A minibinder and its variants against a MEKHLA domain protein

The target is a MEKHLA domain-containing protein from Gammaproteobacteria.

Target sequence: MKKRPEILDSEYYLNHGIILQESLHRLTGEFLFDGGLVSMDRLWTAPFALVSHGTESDPILNFGNMSALLLFEQDWDDFVQTPSRLSAEAVAQSERGLFLEEVQKKGFINHYSGVRISSKGKRFRIDNAIVWNLHDRHGNFYGQAAIFRNWRFINS

Starting binder sequence: MKELTIEEKIKELDGALDLLSIGMSKFDYYMKKSEEHDKIMAKMSEIYQMLFDEAEKYDKLLQ

Here is the predicted structure of the unmutated complex.
């Protein structure tokens, strides 16, 4: 349904894909795909949703695969201009603090659950997600990503 | 307080799911892997699914 963005063939996004998997593996021991081979073609068509944002003080989304774009009801150009905070339902301050503490301590959180909001206001709960910090091959903070395979639309 | 509205019940169940997920992540990461660890994780996953299904029942009542 969604056209694959040509920018995914750029050197930047080829490196982005490596960072996604290398950071995940370093922190969790997991791979995005069996055998550990990652490519933007595999990421684009994967049955899971994967999103990431950069290092801005108000982080901007910088990647979403086809499943994520369909779920968030956005095209690529709009998605990668969207602040990450706009895709999440506000949660109580205490719960947010616990989540942030875990990600700061471990570099990731697994078994994560939360409510997300599409660009058209459709709410859905993701479950068993992994959220992890990204670092480039030099160890510099590069952003944060999330992956999830299950979600359920909420009748709001 | 009287009985919660359907919307309020969903909100409280969503909060419970959020907190349970954090607890599962803490236990899985910080506690030593063992056969008992696996059993505890499995039980928490079952409870999570039961709460998820309960929230869905209330959500369907709102149509």
């Amino acid at each position: 349904m969604k056209k694959r963005p040509e920018i995914l063939d750029s050197e930047y996004y080829l490196n982005h894909g490596i960072i996604l998997q290398e950071s995940l593996h370093r922190l969790t021991g997991e791979f995005l795909f069996d055998g550990g081979l990652v490519s933007m073609d595999r990421l684009w068509t994967a049955p899971f949703a994967l999103v990431s944002h950069g290092t801005e003080s108000d982080p901007i989304l910088n990647f979403g695969n086809m499943s994520a774009l369909l779920l968030f009801e956005q095209d690529w150009d709009d998605f990668v201009q969207t602040p990450s905070r706009l895709s999440a339902e506000a949660v109580a301050q205490s719960e947010r603090g616990l989540f942030l503490e875990e990600v700061q301590k471990k570099g990731f959180i697994n078994h994560y659950s939360g409510v997300r909001i599409s660009s058209k206001g459709k709410r859905f709960r993701i479950d068993n997600a992994i959220v992890w910090n990204l670092h480039d091959r030099h160890g510099n903070f590069y952003g944060q990503a999330a992956i999830f395979r299950n979600w359920r639309f909420i009748n709001s | 307080m009287k009985e919660l509205t359907i919307e309020e019940k969903i909100k409280e169940l969503d909060g419970a799911l959020d907190l349970l997920s954090i607890g599962m992540s803490k236990f899985d990461y910080y506690m030593k892997k063992s056969e008992e660890h696996d059993k505890i994780m499995a039980k928490m996953s079952e409870i999570y699914q039961m709460l998820f299904d309960e929230a869905e029942k209330y959500d369907k009542l709102l149509q």

All structures and binding outcomes described here are computational predictions, and none has been measured.

The first mutant carries D14L in the binder's first helix. It ranks lower than the starting design, which serves as the reference until a mutant outranks it. Binder D14 lies against target R125, forming a salt bridge and a backbone hydrogen bond, whereas the leucine mutant cannot be placed reliably on the target. Losing the negative charge beside this arginine is a likely cause.

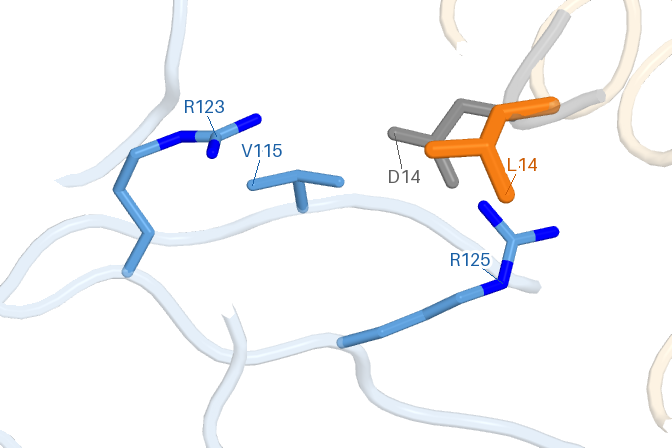
D14L is shown near target V115, R123 and R125, with the old side chain in gray, the new one in orange and target residues in blue. In every panel, a dashed line is a polar contact in that particular model; the discussion ignores those that don't recur across predictions.

With D59F, near the end of the second helix, predicted affinity falls. The aspartate rests against target I154 and N155 and hydrogen bonds to the backbone of the latter. The mutant's binding mode is uncertain, but a bulky ring with no polar atoms may be a poor substitute for a carboxylate here.

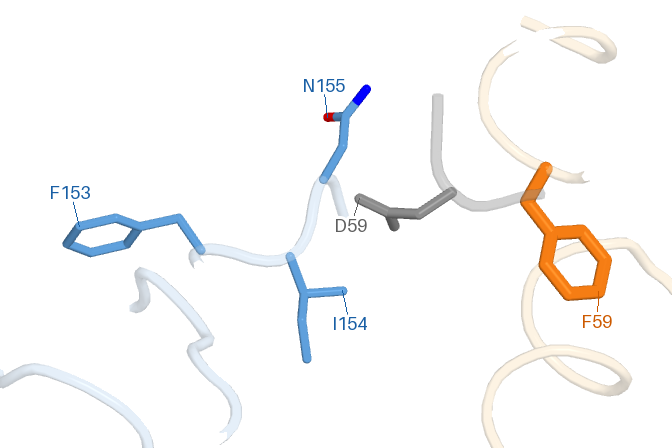
D59F is laid onto the earlier design's pose, beside target F153, I154 and N155.

The double replacement D28S/F52M is predicted to be tolerated, and the reference stays as it is. In the first helix, serine gives up the aspartate's hydrogen bonds to target N110 and H111. In the second, methionine keeps the phenylalanine's packing against target R125 and R152 and adds a backbone hydrogen bond to R152. Binder D59 also gains a hydrogen bond to target N155, and binder L62 meets target S156. Each replacement may be harmless, or a gain may offset a loss.

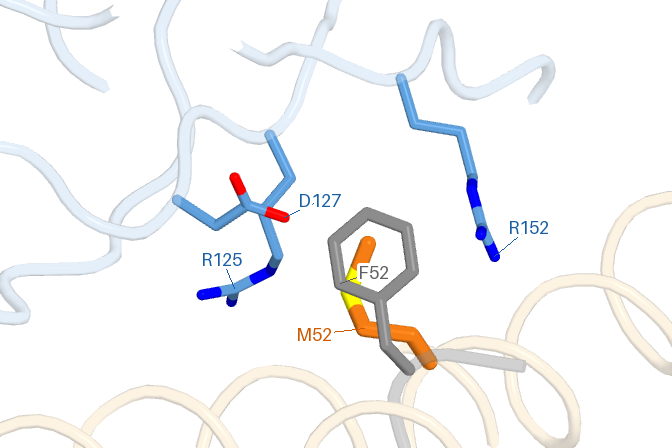
F52M is shown with target R125, D127 and R152.

Q49E, in the second helix, leaves predicted affinity about the same. The glutamine only grazes target R152, and the glutamate brings a negative charge close to target D127. Any repulsion seems to cost little, perhaps because solvent screens charges at the edge of the interface.

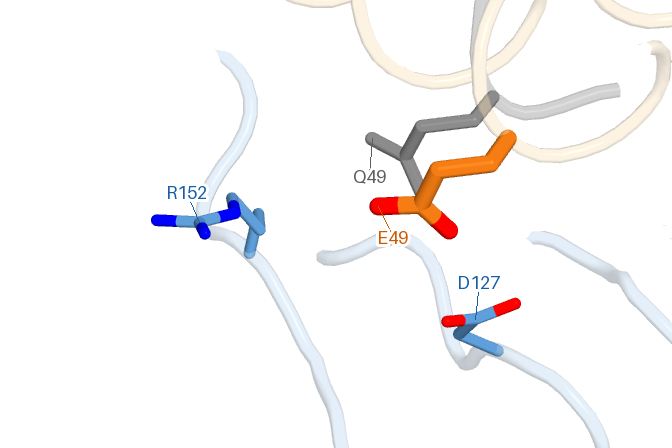
Q49E is shown with target D127 and R152.

D28L is predicted to destabilize the complex. The binder's aspartate lies against target H111 and hydrogen bonds to both it and N110. Leucine can make neither bond, and no dependable model of the complex emerges. Since serine is tolerated alongside F52M, the trouble may be a larger nonpolar group at a polar site as much as the missing bonds.

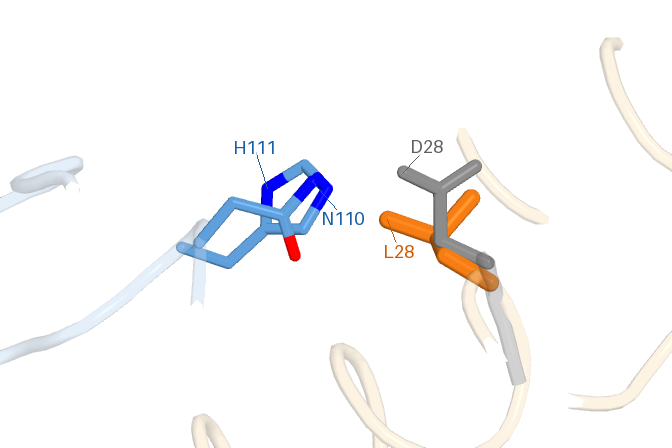
D28L is superimposed on the earlier design's pose, next to target N110 and H111.

The Y29A mutant ranks lower than the reference. From the first helix, the tyrosine contacts target K106 and F108, whose aliphatic stem and ring are natural partners for an aromatic side chain. The mutant's position on the target is unresolved, but a methyl group probably cannot cover the same surface.

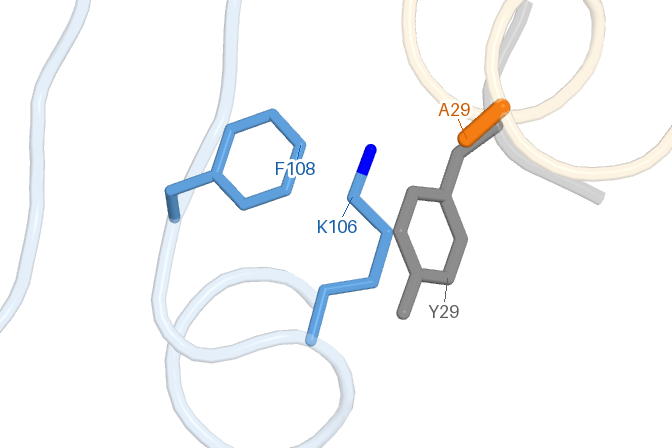
Y29A is shown with target K106 and F108.

One helical turn earlier, S25Y is predicted to be damaging. The serine nestles against target I109 and hydrogen bonds to target K106 and N110, including the backbone of N110. With tyrosine, the binder finds no well-defined placement. Both residues offer a hydroxyl, but tyrosine holds it much farther out, on a ring that probably does not fit.

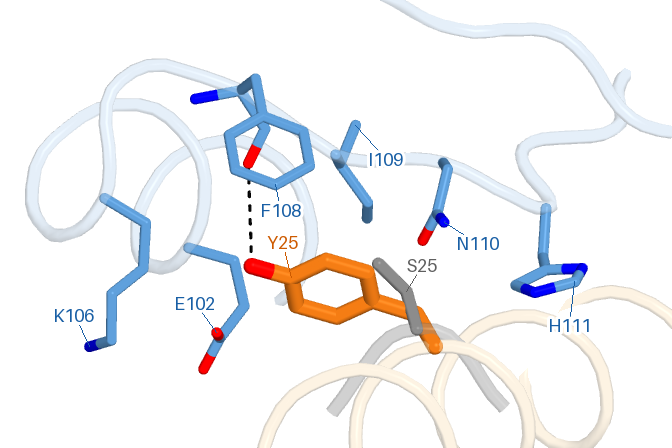
S25Y is shown among target E102, K106, F108, I109, N110 and H111.

Predicted affinity hardly changes with S21G. This first-helix serine sits against target Y112 and S113, while glycine only brushes target N110 and H111. Binder D28 also loses its packing with target H111, and binder D59 its contacts with target N155. These interactions appear dispensable in this setting.

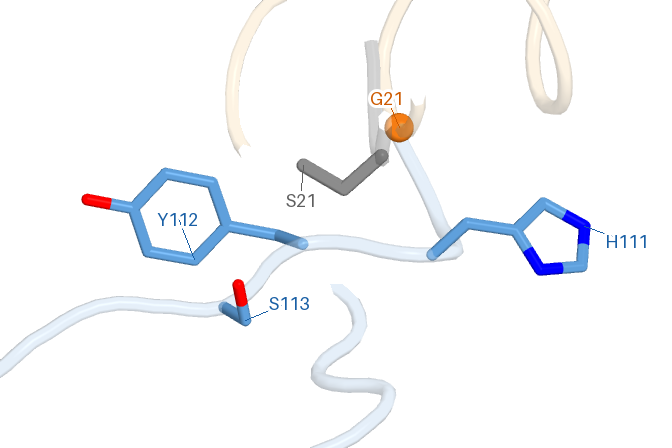
S21G is shown with target H111, Y112 and S113.

G15H, also in the first helix, ranks level with the reference. Histidine, like glycine, makes only marginal contact with target E95, although binder D59 gains a distant hydrogen bond to target N155. There seems to be room for a side chain here, which histidine occupies without forming a useful interaction.

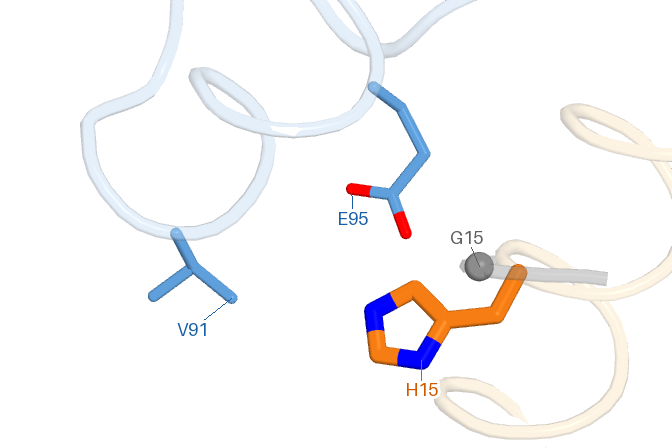
G15H is shown with target V91 and E95.

With Y48K, in the second helix, predicted affinity rises, and this mutant becomes the reference. The tyrosine lies against target S113 and D127 and hydrogen bonds to S113. Lysine keeps that bond, adds others to target N128 and the backbone of H111, and forms a salt bridge with D127. A flexible, positively charged side chain plausibly suits this cluster of acceptors better than a phenol does.

The first helix adjusts as well. Binder D18 trades its salt bridge with target R125 for a hydrogen bond to target Y112, and binder S21 trades packing with target S113 for a bond to the backbone of target H111. Binder I22 reaches target I109, while binder D14 loses its backbone bond to target R125.

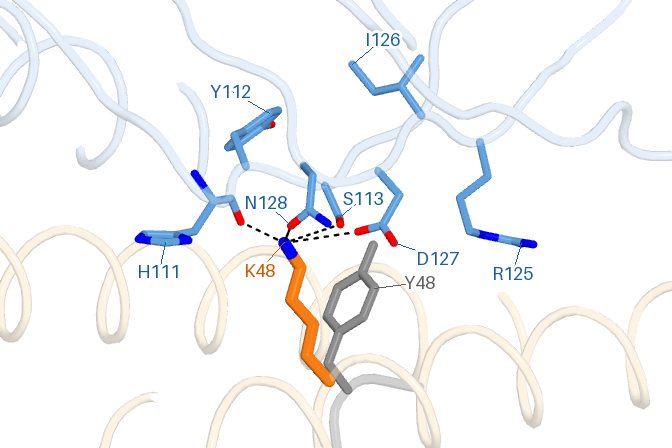
Y48K is shown with target H111, S113, D127, N128 and their neighbors.

When G15S/D18T is added to Y48K, predicted affinity rises sharply, and both replacements join the reference. Binder S15 hydrogen bonds to target E95, which glycine scarcely reaches. At binder position 18, threonine removes a negative charge near that same glutamate, stays against target Y112, and hydrogen bonds to the backbone of target S113 instead of to Y112. Nearby, binder S21 regains its packing with target S113 and loses its bond to the H111 backbone, binder I22 shifts from target I109 to Y112, and binder K48 loses its bond to target S113. Offering E95 a hydrogen bond donor while removing a like charge is a reasonable explanation, but neither replacement is tested alone.

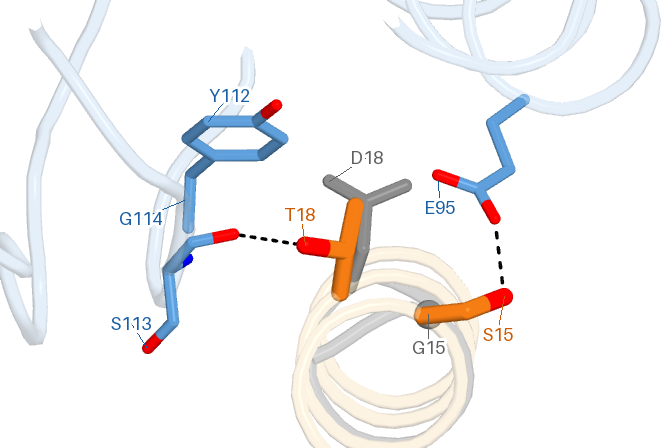
D18T and G15S are shown with target E95, Y112, S113 and G114.

D59E is predicted to be tolerated, without benefit, and is not kept. In the current reference, binder D59 forms a salt bridge with target R125. Glutamate preserves it and also contacts target I154, while binder Q49 gains a hydrogen bond to target D127. Taken with D59F, this suggests that an acidic group matters more here than its exact reach.

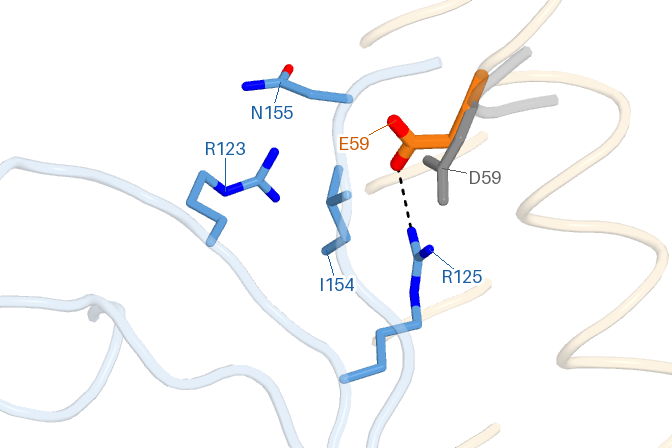
D59E is shown with target R123, R125, I154 and N155.

D28L, now made on the G15S/D18T/Y48K reference, ranks far lower. Leucine still lies against target H111 but lacks the aspartate's hydrogen bond to it. Elsewhere, binder I22 gains contact with target I109, and binder K48 loses its bond to target N128. Nonpolar contact appears to be a poor substitute for a polar partner beside this histidine.

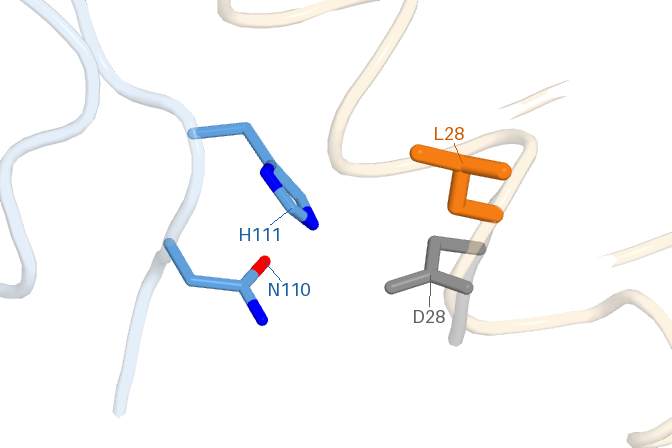
D28L is shown with target N110 and H111.

The pair S21E/D28S is predicted to be severely damaging. In the reference, binder S21 fits against target Y112 and S113 and bonds to the S113 backbone, while binder D28 bonds to target H111. The mutant yields no trustworthy arrangement of the two chains. Because D28S is tolerated in an earlier pairing, suspicion falls on a long, charged glutamate so near the target backbone, although the background differs and the effects cannot be separated.

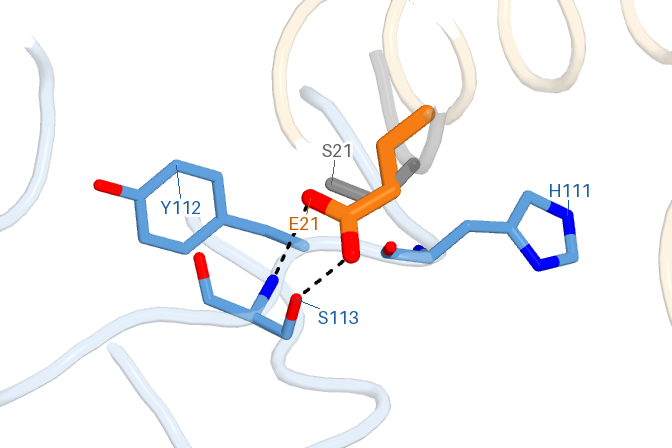
S21E is shown with target H111, Y112 and S113.

Predicted affinity falls with M41R/F52D, both in the second helix. Arginine largely gives up the methionine's contact with target H111. The phenylalanine spans target R125, I126, D127 and R152, whereas aspartate keeps only R152, with which it forms a salt bridge. Binder D53 and E56 lose their own bridges to that arginine, and binder K48 loses its bond to target N128, though binder D14 gains contacts with target R123 and R125. Reduced packing at either replaced position could be responsible, and the new bridge to R152 seems merely to displace existing ones.

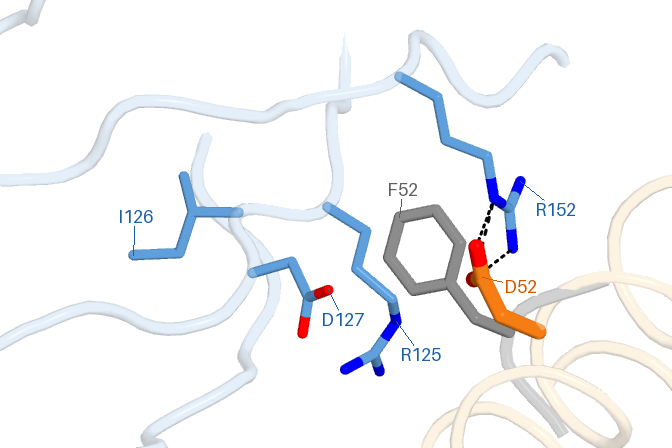
F52D is shown with target R125, I126, D127 and R152.

The first-helix pair I10R/L17F ranks about the same as the reference. Phenylalanine lies against target S113, R125 and D127, where leucine only skims S113. Binder K48 gains a hydrogen bond to target S113, and binder F52 a backbone bond to target R152. The arginine, however, replaces a lightly engaged isoleucine with a positive charge near target R123 and R125. Repulsion may cancel the added packing, or neither may matter much.

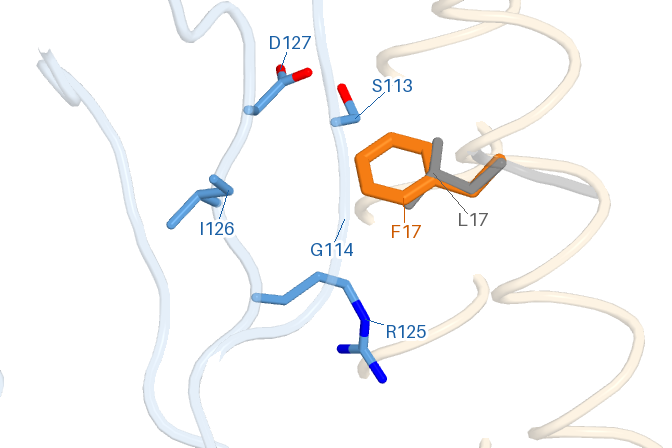
L17F is shown with target S113, G114, R125, I126 and D127.

L17I is predicted to stabilize the complex and is carried forward. Isoleucine has as little contact with target S113 as leucine does, so its own contacts do not explain the result. The differences lie elsewhere: binder I22 gains packing with target I109, binder Q49 bonds to target D127, binder K48 switches a hydrogen bond from target N128 to S113, and binder F52 loses its packing with target R125. The altered branching may subtly change how the helices sit.

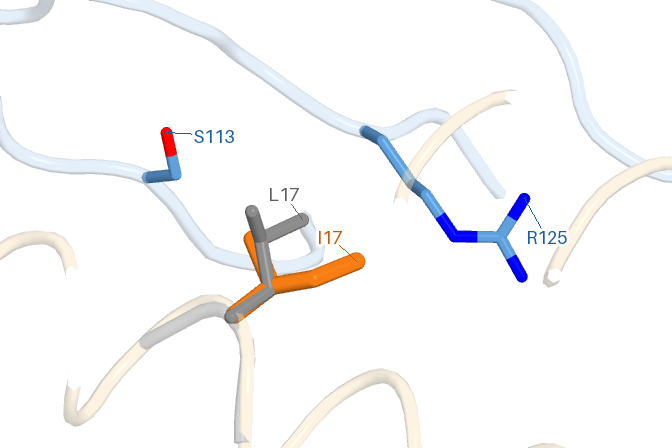
L17I is shown with target S113 and R125.

The highest-ranking design of the series is G15S/L17I/D18T/Y48K. It ranks far above the starting design, and its interface is modelled with confidence.

Final binder sequence: MKELTIEEKIKELDSAITLLSIGMSKFDYYMKKSEEHDKIMAKMSEIKQMLFDEAEKYDKLLQ

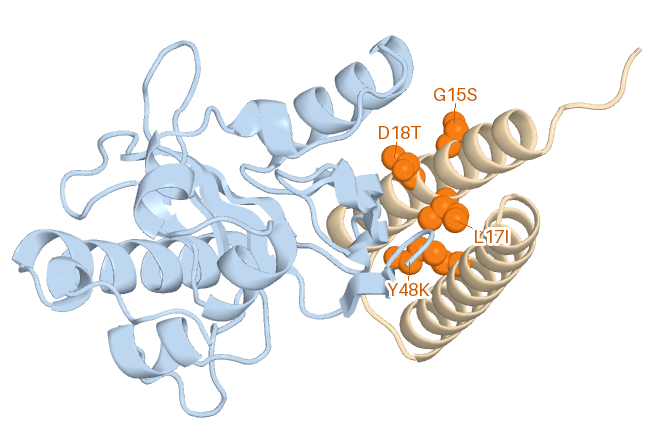
The whole final complex is shown with the target in pale blue, the binder in pale orange and the side chains that differ from the start as orange spheres.

Against this target, the predictions favor a first helix that presents small polar side chains to the target segment from N110 to S113. Binder T18, S21 and S25 all hydrogen bond to its backbone, and binder D28 engages N110 and H111. Near target E95, the favored combination is serine at binder position 15 with an uncharged threonine at 18. Larger binder residues surround these: I22 against target L98, F99, I109 and Y112, Y29 against target K106 and F108, and M24 and M41 against target H111. Isoleucine is preferred to leucine at binder position 17, apparently for indirect reasons.

On the second helix, the predictions favor lysine at position 48, facing target D127, and a large nonpolar side chain at 52. Complementary charges complete the modelled interface, with binder D14 and D59 paired to target R125, binder D53 and E56 to target R152, and binder K26 to target E102. The predictions disfavor hydrophobic replacements for the binder's acids at 14, 28 and 59, a bulky ring at 25, and loss of the ring at 29. On the less direct evidence of paired replacements, they also argue against glutamate at 21 and against placing charges at both 41 and 52.